User: The target is ferrous iron transport protein A from Leptospira.

Target sequence: MSKEFFVLSELPKDARGEIIEMKRESISDSFITELLELGLFPGANFKVLDKIESLGKMIVLTNGTKIGLRLLDCRFISVKVLEVDHS

Starting nanobody, numbered sequentially along the chain: DVQLVESGGGLVQAGGSLRVSCAASGRSSILYIMGWFRQAPGKEREFVAAINRNGGSTYYADSVKGRFTISRDSAKNTVYLQMNSLKPEDTAVYYCAAANFFDPDDRPYQEMYLYWGQGTQVTVSS

Computed backbone of the complex, before any changes:
């Protein structure tokens, strides 16, 4: 099977992945710049630390930095899953 | 990683003033939000104040508005809480917290803060 593509908002807690693309037409340039500064960029690896549905937020860890994101914005961040749980 | 160390707590009489500080170290060059929470005995931890990275945007709990001032030394990754007109109800352990989130409406929610200090005791005697 070829690679699977997801958006970041779909991933569960503890998922690991790689950032593929951030849709710039749907995300402000200033927000993208802030994400780049924190180490969230195409090619970066990440882990989902928490998903806080009551606040509509996702917490990710990338390059030692913890970042809080709106789930609404995470719909526009394309990812590839690097590690899958085994049943 | 990021370490937060509070200082400046102590005992003060009601009506008095106290300043607490929080120094961030480690990988702290990018901490978009720093703030203060407090917890009195037998109560849940509650939000006090927060300040954005460049010091231009502050937010306060209603219970401390007009009495407390949060400030940030951008060169030192240090945040201060100046507490004036202190009341016995302000007695609590004060915790420094930090995060990297971008929605200003999230500042009061402790779940969004990802780095925490050990706390400093503030006691206001009547």
């Amino acid at each position: 099977m070829s690679k699977e593509f997801f958006v970041l908002s779909e991933l569960p807690k503890d998922a690991r992945g790689e950032i593929i693309e951030m849709k710039r037409e749907s995300i402000s340039d200033s927000f993208i710049t802030e994400l780049l500064e924190l180490g969230l960029f195409p090619g970066a690896n990440f882990k989902v630390l928490d998903k806080i549905e009551s606040l509509g937020k996702m917490i990710v860890l990338t390059n030692g930095t913890k970042i809080g994101l709106r789930l609404l914005d995470c719909r526009f961040i394309s990812v590839k899953v690097l590690e899958v749980d085994h049943s | 990683d990021v370490q937060l160390v509070e200082s400046g707590g102590g005992l003060v009489q009601a009506g008095g003033s106290l300043r607490v500080s929080c120094a961030a170290s480690g990988r702290s060059s990018i901490l978009y939000i720093m703030g203060w929470f407090r917890q009195a005995p037998g109560k849940e931890r509650e939000f006090v104040a927060a300040i954005n990275r460049n010091g231009g945007s502050t937010y306060y709990a209603d219970s401390v508005k007009g009495r407390f001032t949060i400030s940030r030394d951008s060169a030192k990754n240090t945040v201060y809480l100046q507490m004036n007109s202190l009341k016995p109800e302000d007695t609590a352990v004060y915790y420094c917290a930090a995060a990297n989130f971008f929605d200003p409406d999230d500042r009061p929610y402790q779940e969004m803060y990802l780095y925490w200090g050990q706390g400093t005791q503030v006691t206001v005697s009547s």

All structures and binding changes here are computed predictions, not measurements.

The first trial changes the binder's phenylalanine 101 to leucine, aspartate 103 to serine and tyrosine 115 to lysine. On the target, Phe101 touches Gly68, Asp103 pairs with Lys57, and Tyr115 hydrogen-bonds to the Lys66 backbone. Is predicted binding better or worse?

Advisor: Far worse, with no reliable placement of the binder. Losing the salt bridge may contribute, but the three substitutions cannot be separated. The starting design remains the template.

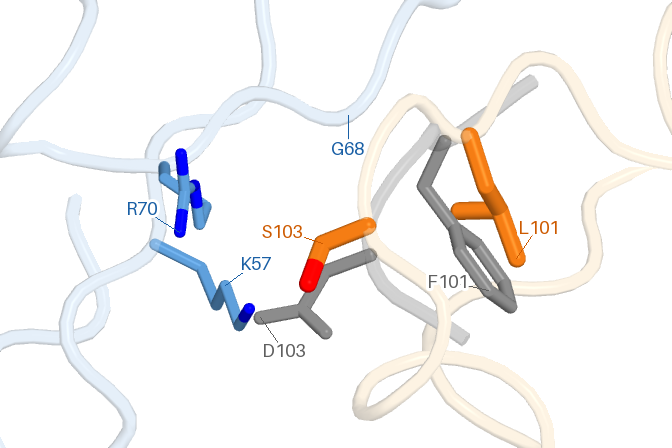
Phenylalanine 101 to leucine and aspartate 103 to serine, with old side chains gray, new ones orange, and target Lys57, Gly68 and Arg70 blue. Dashes in these pictures mark polar contacts in a single prediction; some don't hold up in repeat predictions, and the text doesn't count them.

User: Arg53 forms a salt bridge with target Glu37, as Asp103 does with target Lys57. Do arginine 53 to asparagine and aspartate 103 to glutamate strengthen or weaken the modelled complex?

Advisor: They weaken it. Asn53 makes no lasting contact, and the longer Glu103 switches to target Arg70. Binder Ile30 and Tyr32 also let go of Glu37, suggesting a looser hold on the target's helix.

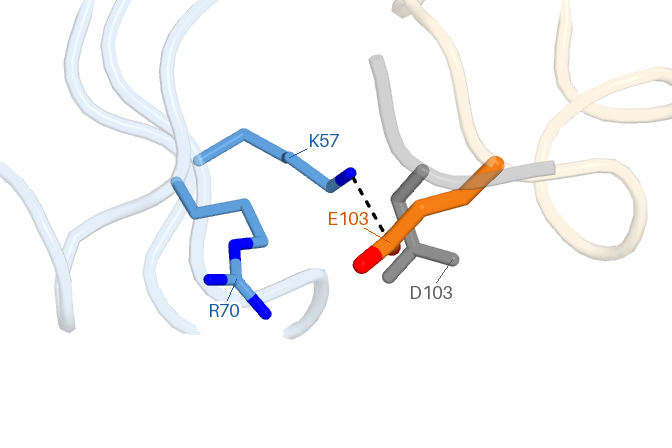
Aspartate 103 to glutamate, with target Lys57 and Arg70.

User: Phe101 touches target Gly68, while Phe102 lies against target Phe31, Glu34, Leu35, Leu38 and Ile67. Do phenylalanine 101 to leucine and phenylalanine 102 to aspartate hurt predicted binding?

Advisor: No, they help, and this becomes the template. Asp102 has no consistent contact, but Leu101 fits against the target's Lys57, Gly68, Leu69 and Arg70, and binder Asp103 now pairs with both Lys57 and Arg70. Shedding the rings may let this CDR3 loop settle against the target's strands.

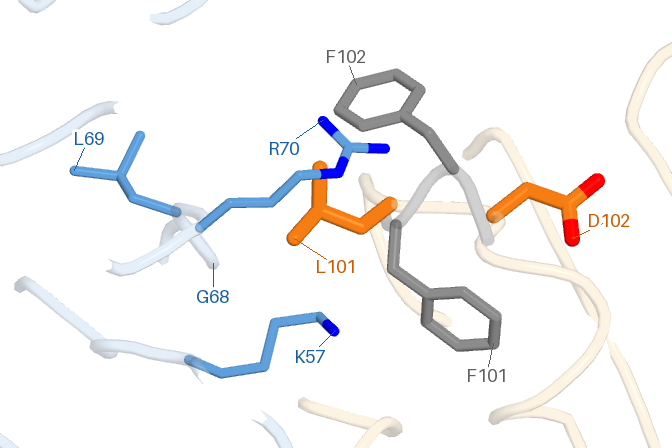
Phenylalanine 101 to leucine and phenylalanine 102 to aspartate, the old binder overlaid on the new pose, with target Lys57, Gly68, Leu69 and Arg70.

User: Ile30 rests on target Leu38, and Leu114 on target Ile59, Lys66 and Ile67. Should isoleucine 30 to tyrosine and leucine 114 to tyrosine make the binder stick better?

Advisor: No, predicted binding gets worse. Tyr30 still meets Leu38, while Tyr114 trades Ile67 for Gly68, including a hydrogen bond to its backbone. The rings may fit less snugly than the branched side chains, though the contacts do not settle this.

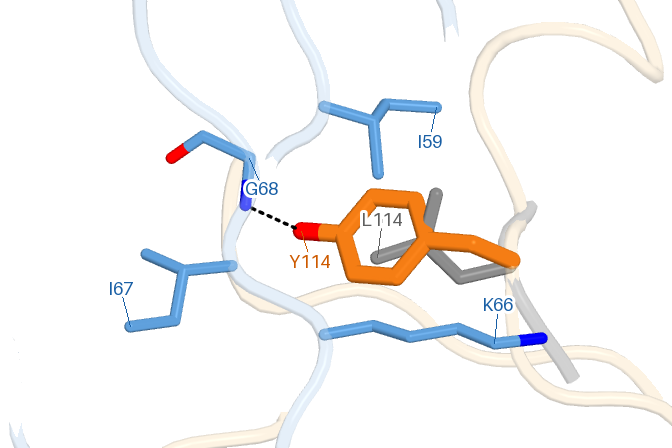
Leucine 114 to tyrosine, with target Ile59, Lys66, Ile67 and Gly68.

User: Tyr32 grazes target Glu34, and Leu114 covers target Ile59, Lys66 and Ile67. Do tyrosine 32 to histidine and leucine 114 to glutamate leave predicted binding better or worse?

Advisor: Far worse. His32 lies against Glu34, and Glu114 forms a salt bridge with target Lys57, but binder Asp103 and Asp106 both lose theirs to that lysine. The new acid seems to compete for their partner while putting charge on a hydrophobic patch.

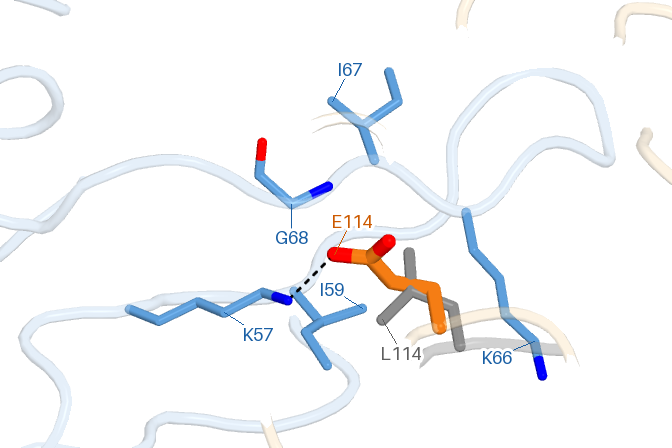
Leucine 114 to glutamate, with target Lys57, Ile59, Lys66, Ile67 and Gly68.

User: Ile30 touches target Leu38, and Asp103 bridges target Lys57 and Arg70. Do isoleucine 30 to tyrosine and aspartate 103 to proline strengthen or weaken the predicted complex?

Advisor: They weaken it greatly, leaving the pose uncertain. Proline cannot make either salt bridge and constrains the backbone, a plausible cause, though Tyr30 may share the blame.

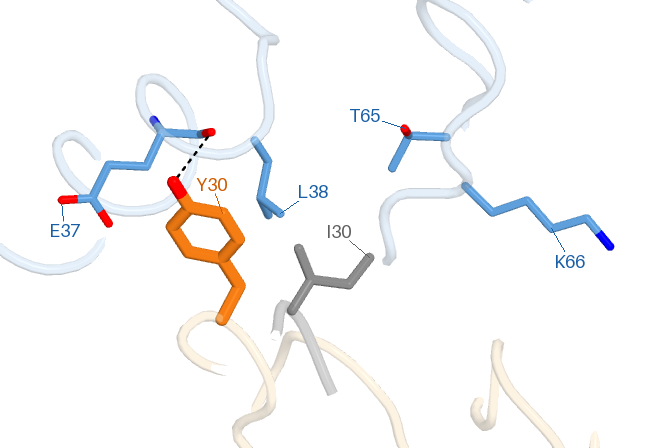
Isoleucine 30 to tyrosine, with target Glu37, Leu38, Thr65 and Lys66.

User: Leu101 nestles against target Lys57 and Gly68 through Arg70, beside Asp103 and its salt bridges. Are leucine 101 to phenylalanine and aspartate 103 to glycine expected to hurt binding?

Advisor: Yes, badly, and no dependable pose emerges. Glycine removes the charge while phenylalanine adds bulk nearby, and either could unseat the loop.

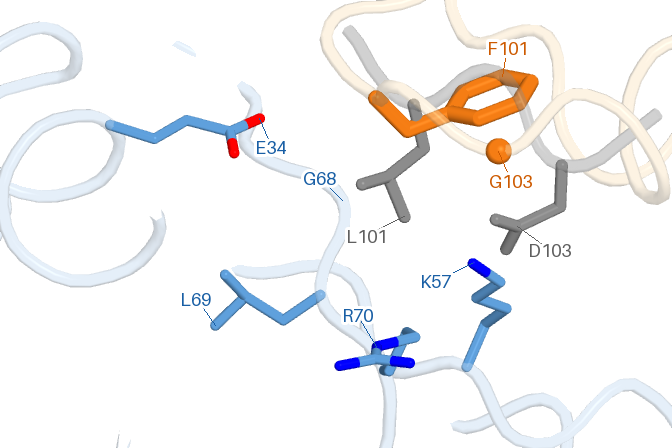
Leucine 101 to phenylalanine and aspartate 103 to glycine, with target Lys57, Gly68, Leu69 and Arg70.

User: Asn100 touches target Ile67 and hydrogen-bonds to the Gly68 backbone, and Leu114 sits on target Ile59, Lys66 and Ile67. Do asparagine 100 to valine and leucine 114 to tryptophan improve the predicted grip?

Advisor: No, it gets much worse, and the binder's position is unresolved. Valine's side chain cannot hydrogen-bond, and tryptophan may be too large for the leucine's place.

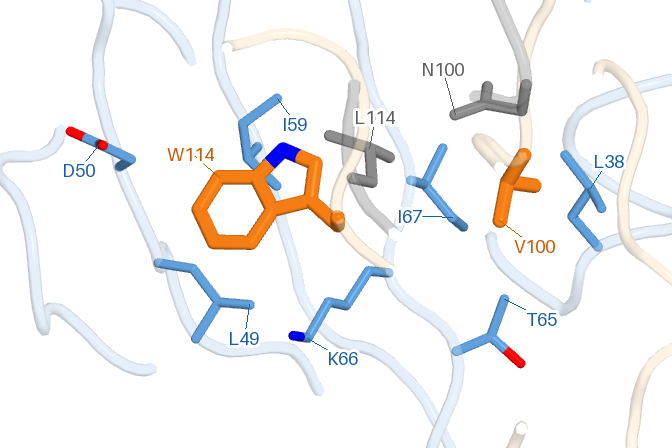
Asparagine 100 to valine and leucine 114 to tryptophan, with target Leu38, Ile59, Lys66 and Ile67.

User: On the target, Tyr32 brushes Glu34, Tyr109 touches Leu55, and Tyr115 lies along Lys66, bonding to its backbone. With tyrosine 32 to lysine, tyrosine 109 to histidine and tyrosine 115 to arginine, is predicted binding better or worse?

Advisor: Better, and all three enter the template. Lys32 forms a salt bridge with Glu34, His109 stays on Leu55, and Arg115 keeps the backbone hydrogen bond. Binder Met112 also gains contact with target Leu55 and Lys57. A positive charge facing the acidic helix is an attractive explanation, though not an isolated one.

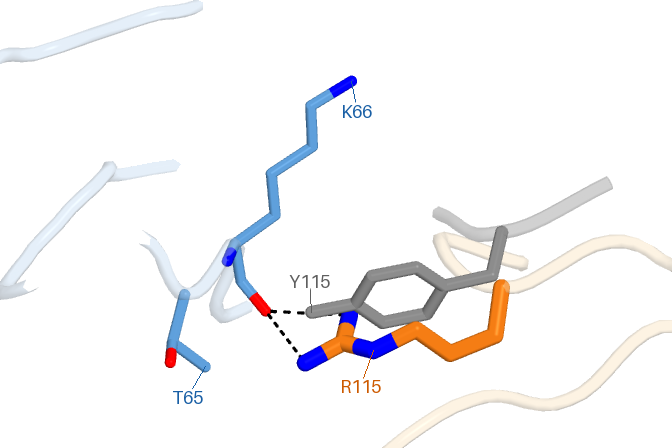
Tyrosine 115 to arginine, with target Thr65 and Lys66.

User: Arg27 hydrogen-bonds to the backbone of target Glu37, and Asp106 pairs with target Lys57. Do arginine 27 to serine and aspartate 106 to glutamate strengthen or weaken the computed complex?

Advisor: They weaken it. Ser27 loses touch with the target, while Glu106 keeps the salt bridge and reaches target Leu55. Binder Asp103 lies less closely against target Arg70, so the longer acid may nudge the loop out of position.

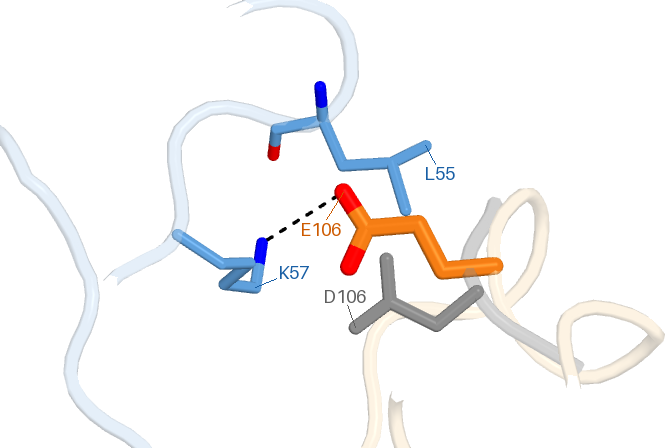
Aspartate 106 to glutamate, with target Leu55 and Lys57.

User: Leu101 and Leu114 lie on the target's strands, and Asp106 pairs with its Lys57. Do leucine 101 to glutamate, aspartate 106 to alanine and leucine 114 to isoleucine hurt predicted binding?

Advisor: Yes, severely, with no trustworthy pose. Charging a closely packed position, removing a salt bridge and reshaping a hydrophobic contact could each contribute.

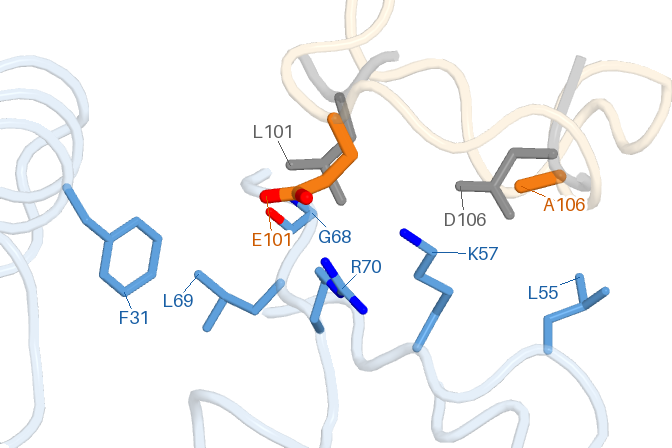
Leucine 101 to glutamate and aspartate 106 to alanine, with target Phe31, Leu55, Lys57 and Arg70.

User: Arg27 bonds to the backbone of target Glu37, while Pro104 has no regular contact. Should arginine 27 to asparagine and proline 104 to aspartate make the binder stick better?

Advisor: Yes, predicted binding improves, giving a new template. Asn27 only skims Glu37, Asp104 has no lasting partner, and binder Asn100 leaves target Ile67. The contacts do not explain this gain.

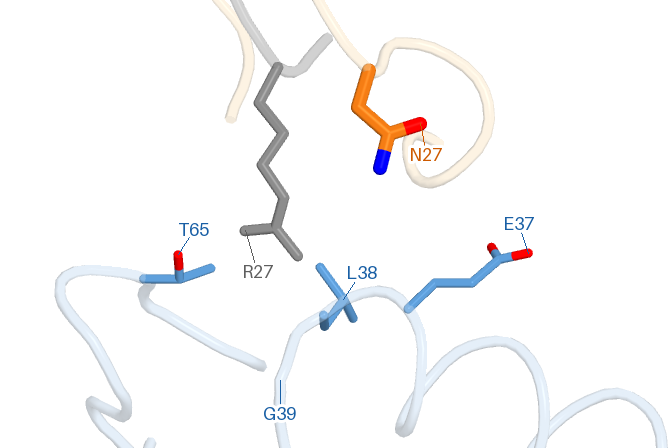
Arginine 27 to asparagine, with target Glu37, Leu38, Gly39 and Thr65.

User: Asn27 skims target Glu37, and Asp103 lies against and pairs with target Lys57 and Arg70. Do asparagine 27 to phenylalanine and aspartate 103 to serine leave predicted binding better or worse?

Advisor: Far worse. Phe27 remains marginal, while Ser103 loses both salt bridges and only grazes Lys57. The missing negative charge is the likelier cause.

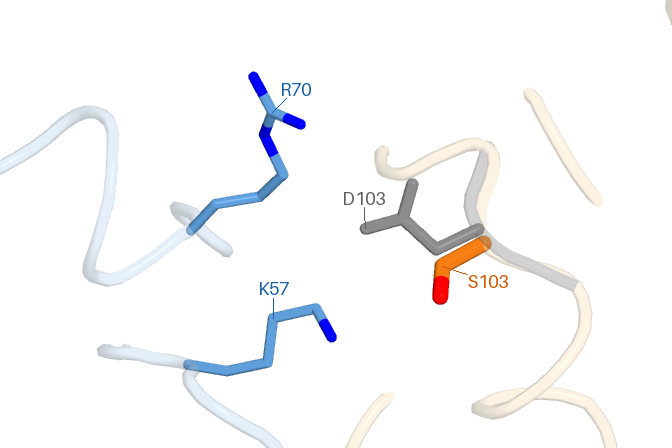
Aspartate 103 to serine, with target Lys57 and Arg70.

User: Leu101 now touches target Phe31 as well as Lys57 and Gly68 through Arg70, and Arg115 bonds to the backbone of target Lys66. Do leucine 101 to phenylalanine and arginine 115 to tyrosine strengthen or weaken the modelled complex?

Advisor: They weaken it sharply. Tyr115 keeps the hydrogen bond and lies along Lys66, but Phe101 holds none of the leucine's contacts, and binder Asp103 eases off target Arg70. The ring probably does not fit where leucine does.

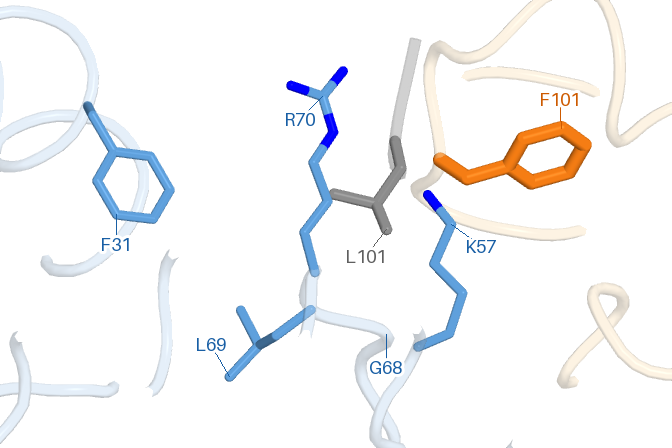
Leucine 101 to phenylalanine, with target Phe31, Lys57, Gly68, Leu69 and Arg70.

User: On the target, Asp102 brushes Arg70, Met112 covers Leu55, Lys57 and Ile59, and Arg115 bonds to the Lys66 backbone. Do aspartate 102 to phenylalanine, methionine 112 to leucine and arginine 115 to tyrosine hurt predicted binding?

Advisor: Yes, they hurt it. Phe102 makes a backbone hydrogen bond to Arg70 and Tyr115 keeps its bond, but Leu112 scarcely reaches Leu55 and Lys57. Methionine's longer, flexible chain may span this patch better. Binder Asp103 again packs less against Arg70.

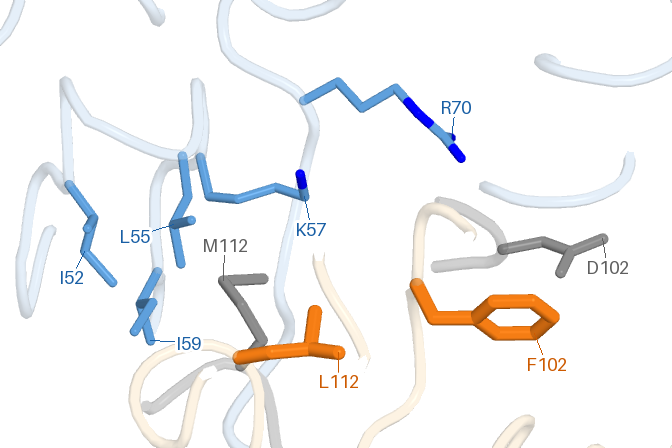
Methionine 112 to leucine and aspartate 102 to phenylalanine, with target Leu55, Lys57, Ile59 and Arg70.

User: Ile30 rests on target Leu38, and Asp102 just reaches target Arg70. Are isoleucine 30 to threonine and aspartate 102 to tyrosine predicted to tighten binding?

Advisor: No, it becomes far worse, without a credible pose. Threonine offers Leu38 less hydrophobic surface, and tyrosine may disturb the loop, but neither effect is isolated.

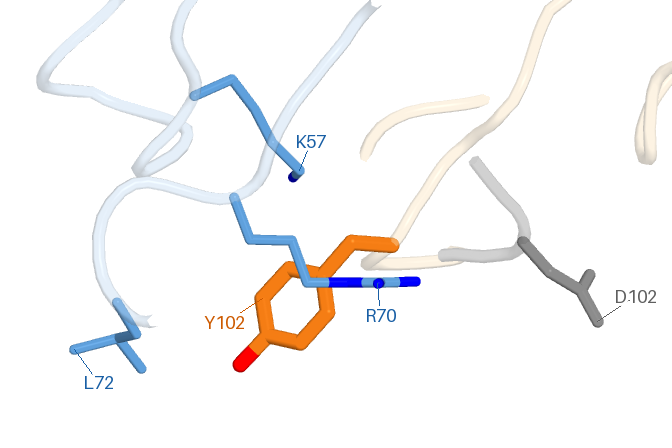
Aspartate 102 to tyrosine, the variant overlaid on the earlier pose, with target Lys57, Arg70 and Leu72.

User: Asp102 brushes target Arg70, and His109 touches target Leu55. With aspartate 102 to tryptophan and histidine 109 to valine, is predicted binding better or worse?

Advisor: Far worse. Val109 still meets Leu55, but Trp102 finds no stable contact. Binder Asp103 loses its packing against Arg70 and binder Glu111 leaves target Ile52, suggesting that the loop shifts.

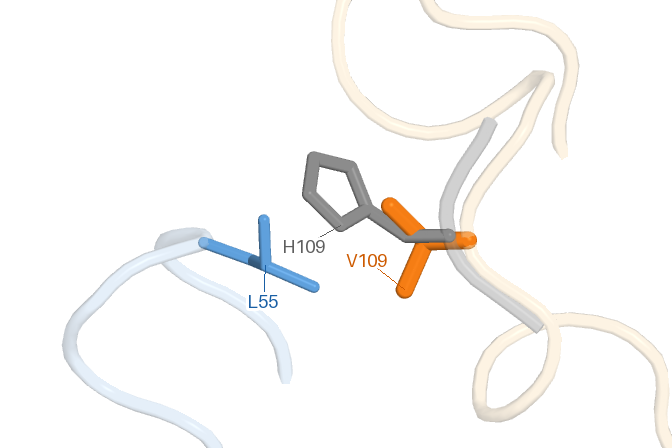
Histidine 109 to valine, with target Leu55.

User: Which design is best overall, and what does this target want?

Advisor: The template from trial 12, which is predicted to bind far better than the start. It carries Asn27, Lys32, Leu101, Asp102, Asp104, His109 and Arg115.

Its sequence is: DVQLVESGGGLVQAGGSLRVSCAASGNSSILKIMGWFRQAPGKEREFVAAINRNGGSTYYADSVKGRFTISRDSAKNTVYLQMNSLKPEDTAVYYCAAANLDDDDDRPHQEMYLRWGQGTQVTVSS

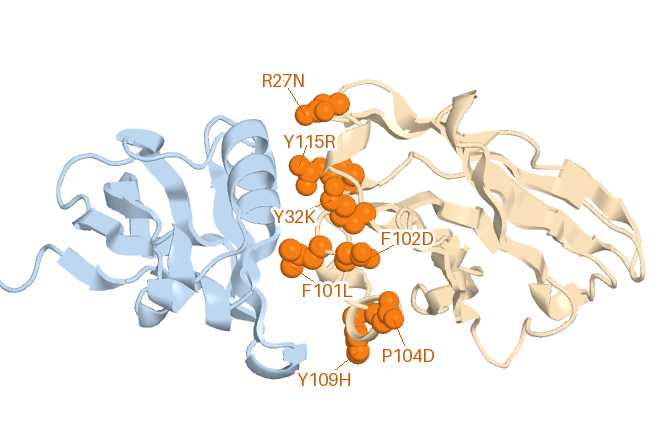
The final complex, with the target pale blue, the binder pale orange and side chains that differ from the start as orange spheres.

The predictions favor a CDR3 loop that brings short acids to the target's basic residues: Asp103 to Lys57 and Arg70, and Asp106 to Lys57. Around these they favor non-aromatic hydrophobic side chains, with binder Leu101 against target Phe31 and Gly68 through Arg70, Met112 across target Leu55, Lys57 and Ile59, and Leu114 on target Ile59, Lys66 and Ile67. Binder His109 and Glu111 add packing on target Leu55, while Asn100 and Arg115 hydrogen-bond to the target's backbone at Gly68 and Lys66. From CDR1, hydrophobic Ile30 meets target Leu38 and positive Lys32 meets target Glu34.

They disfavor replacing the binder's Asp103, even with glutamate, introducing aromatic rings at 101, 102 or 114, and placing a competing acid at 114. Since every trial combines substitutions, these preferences for individual positions remain inferences.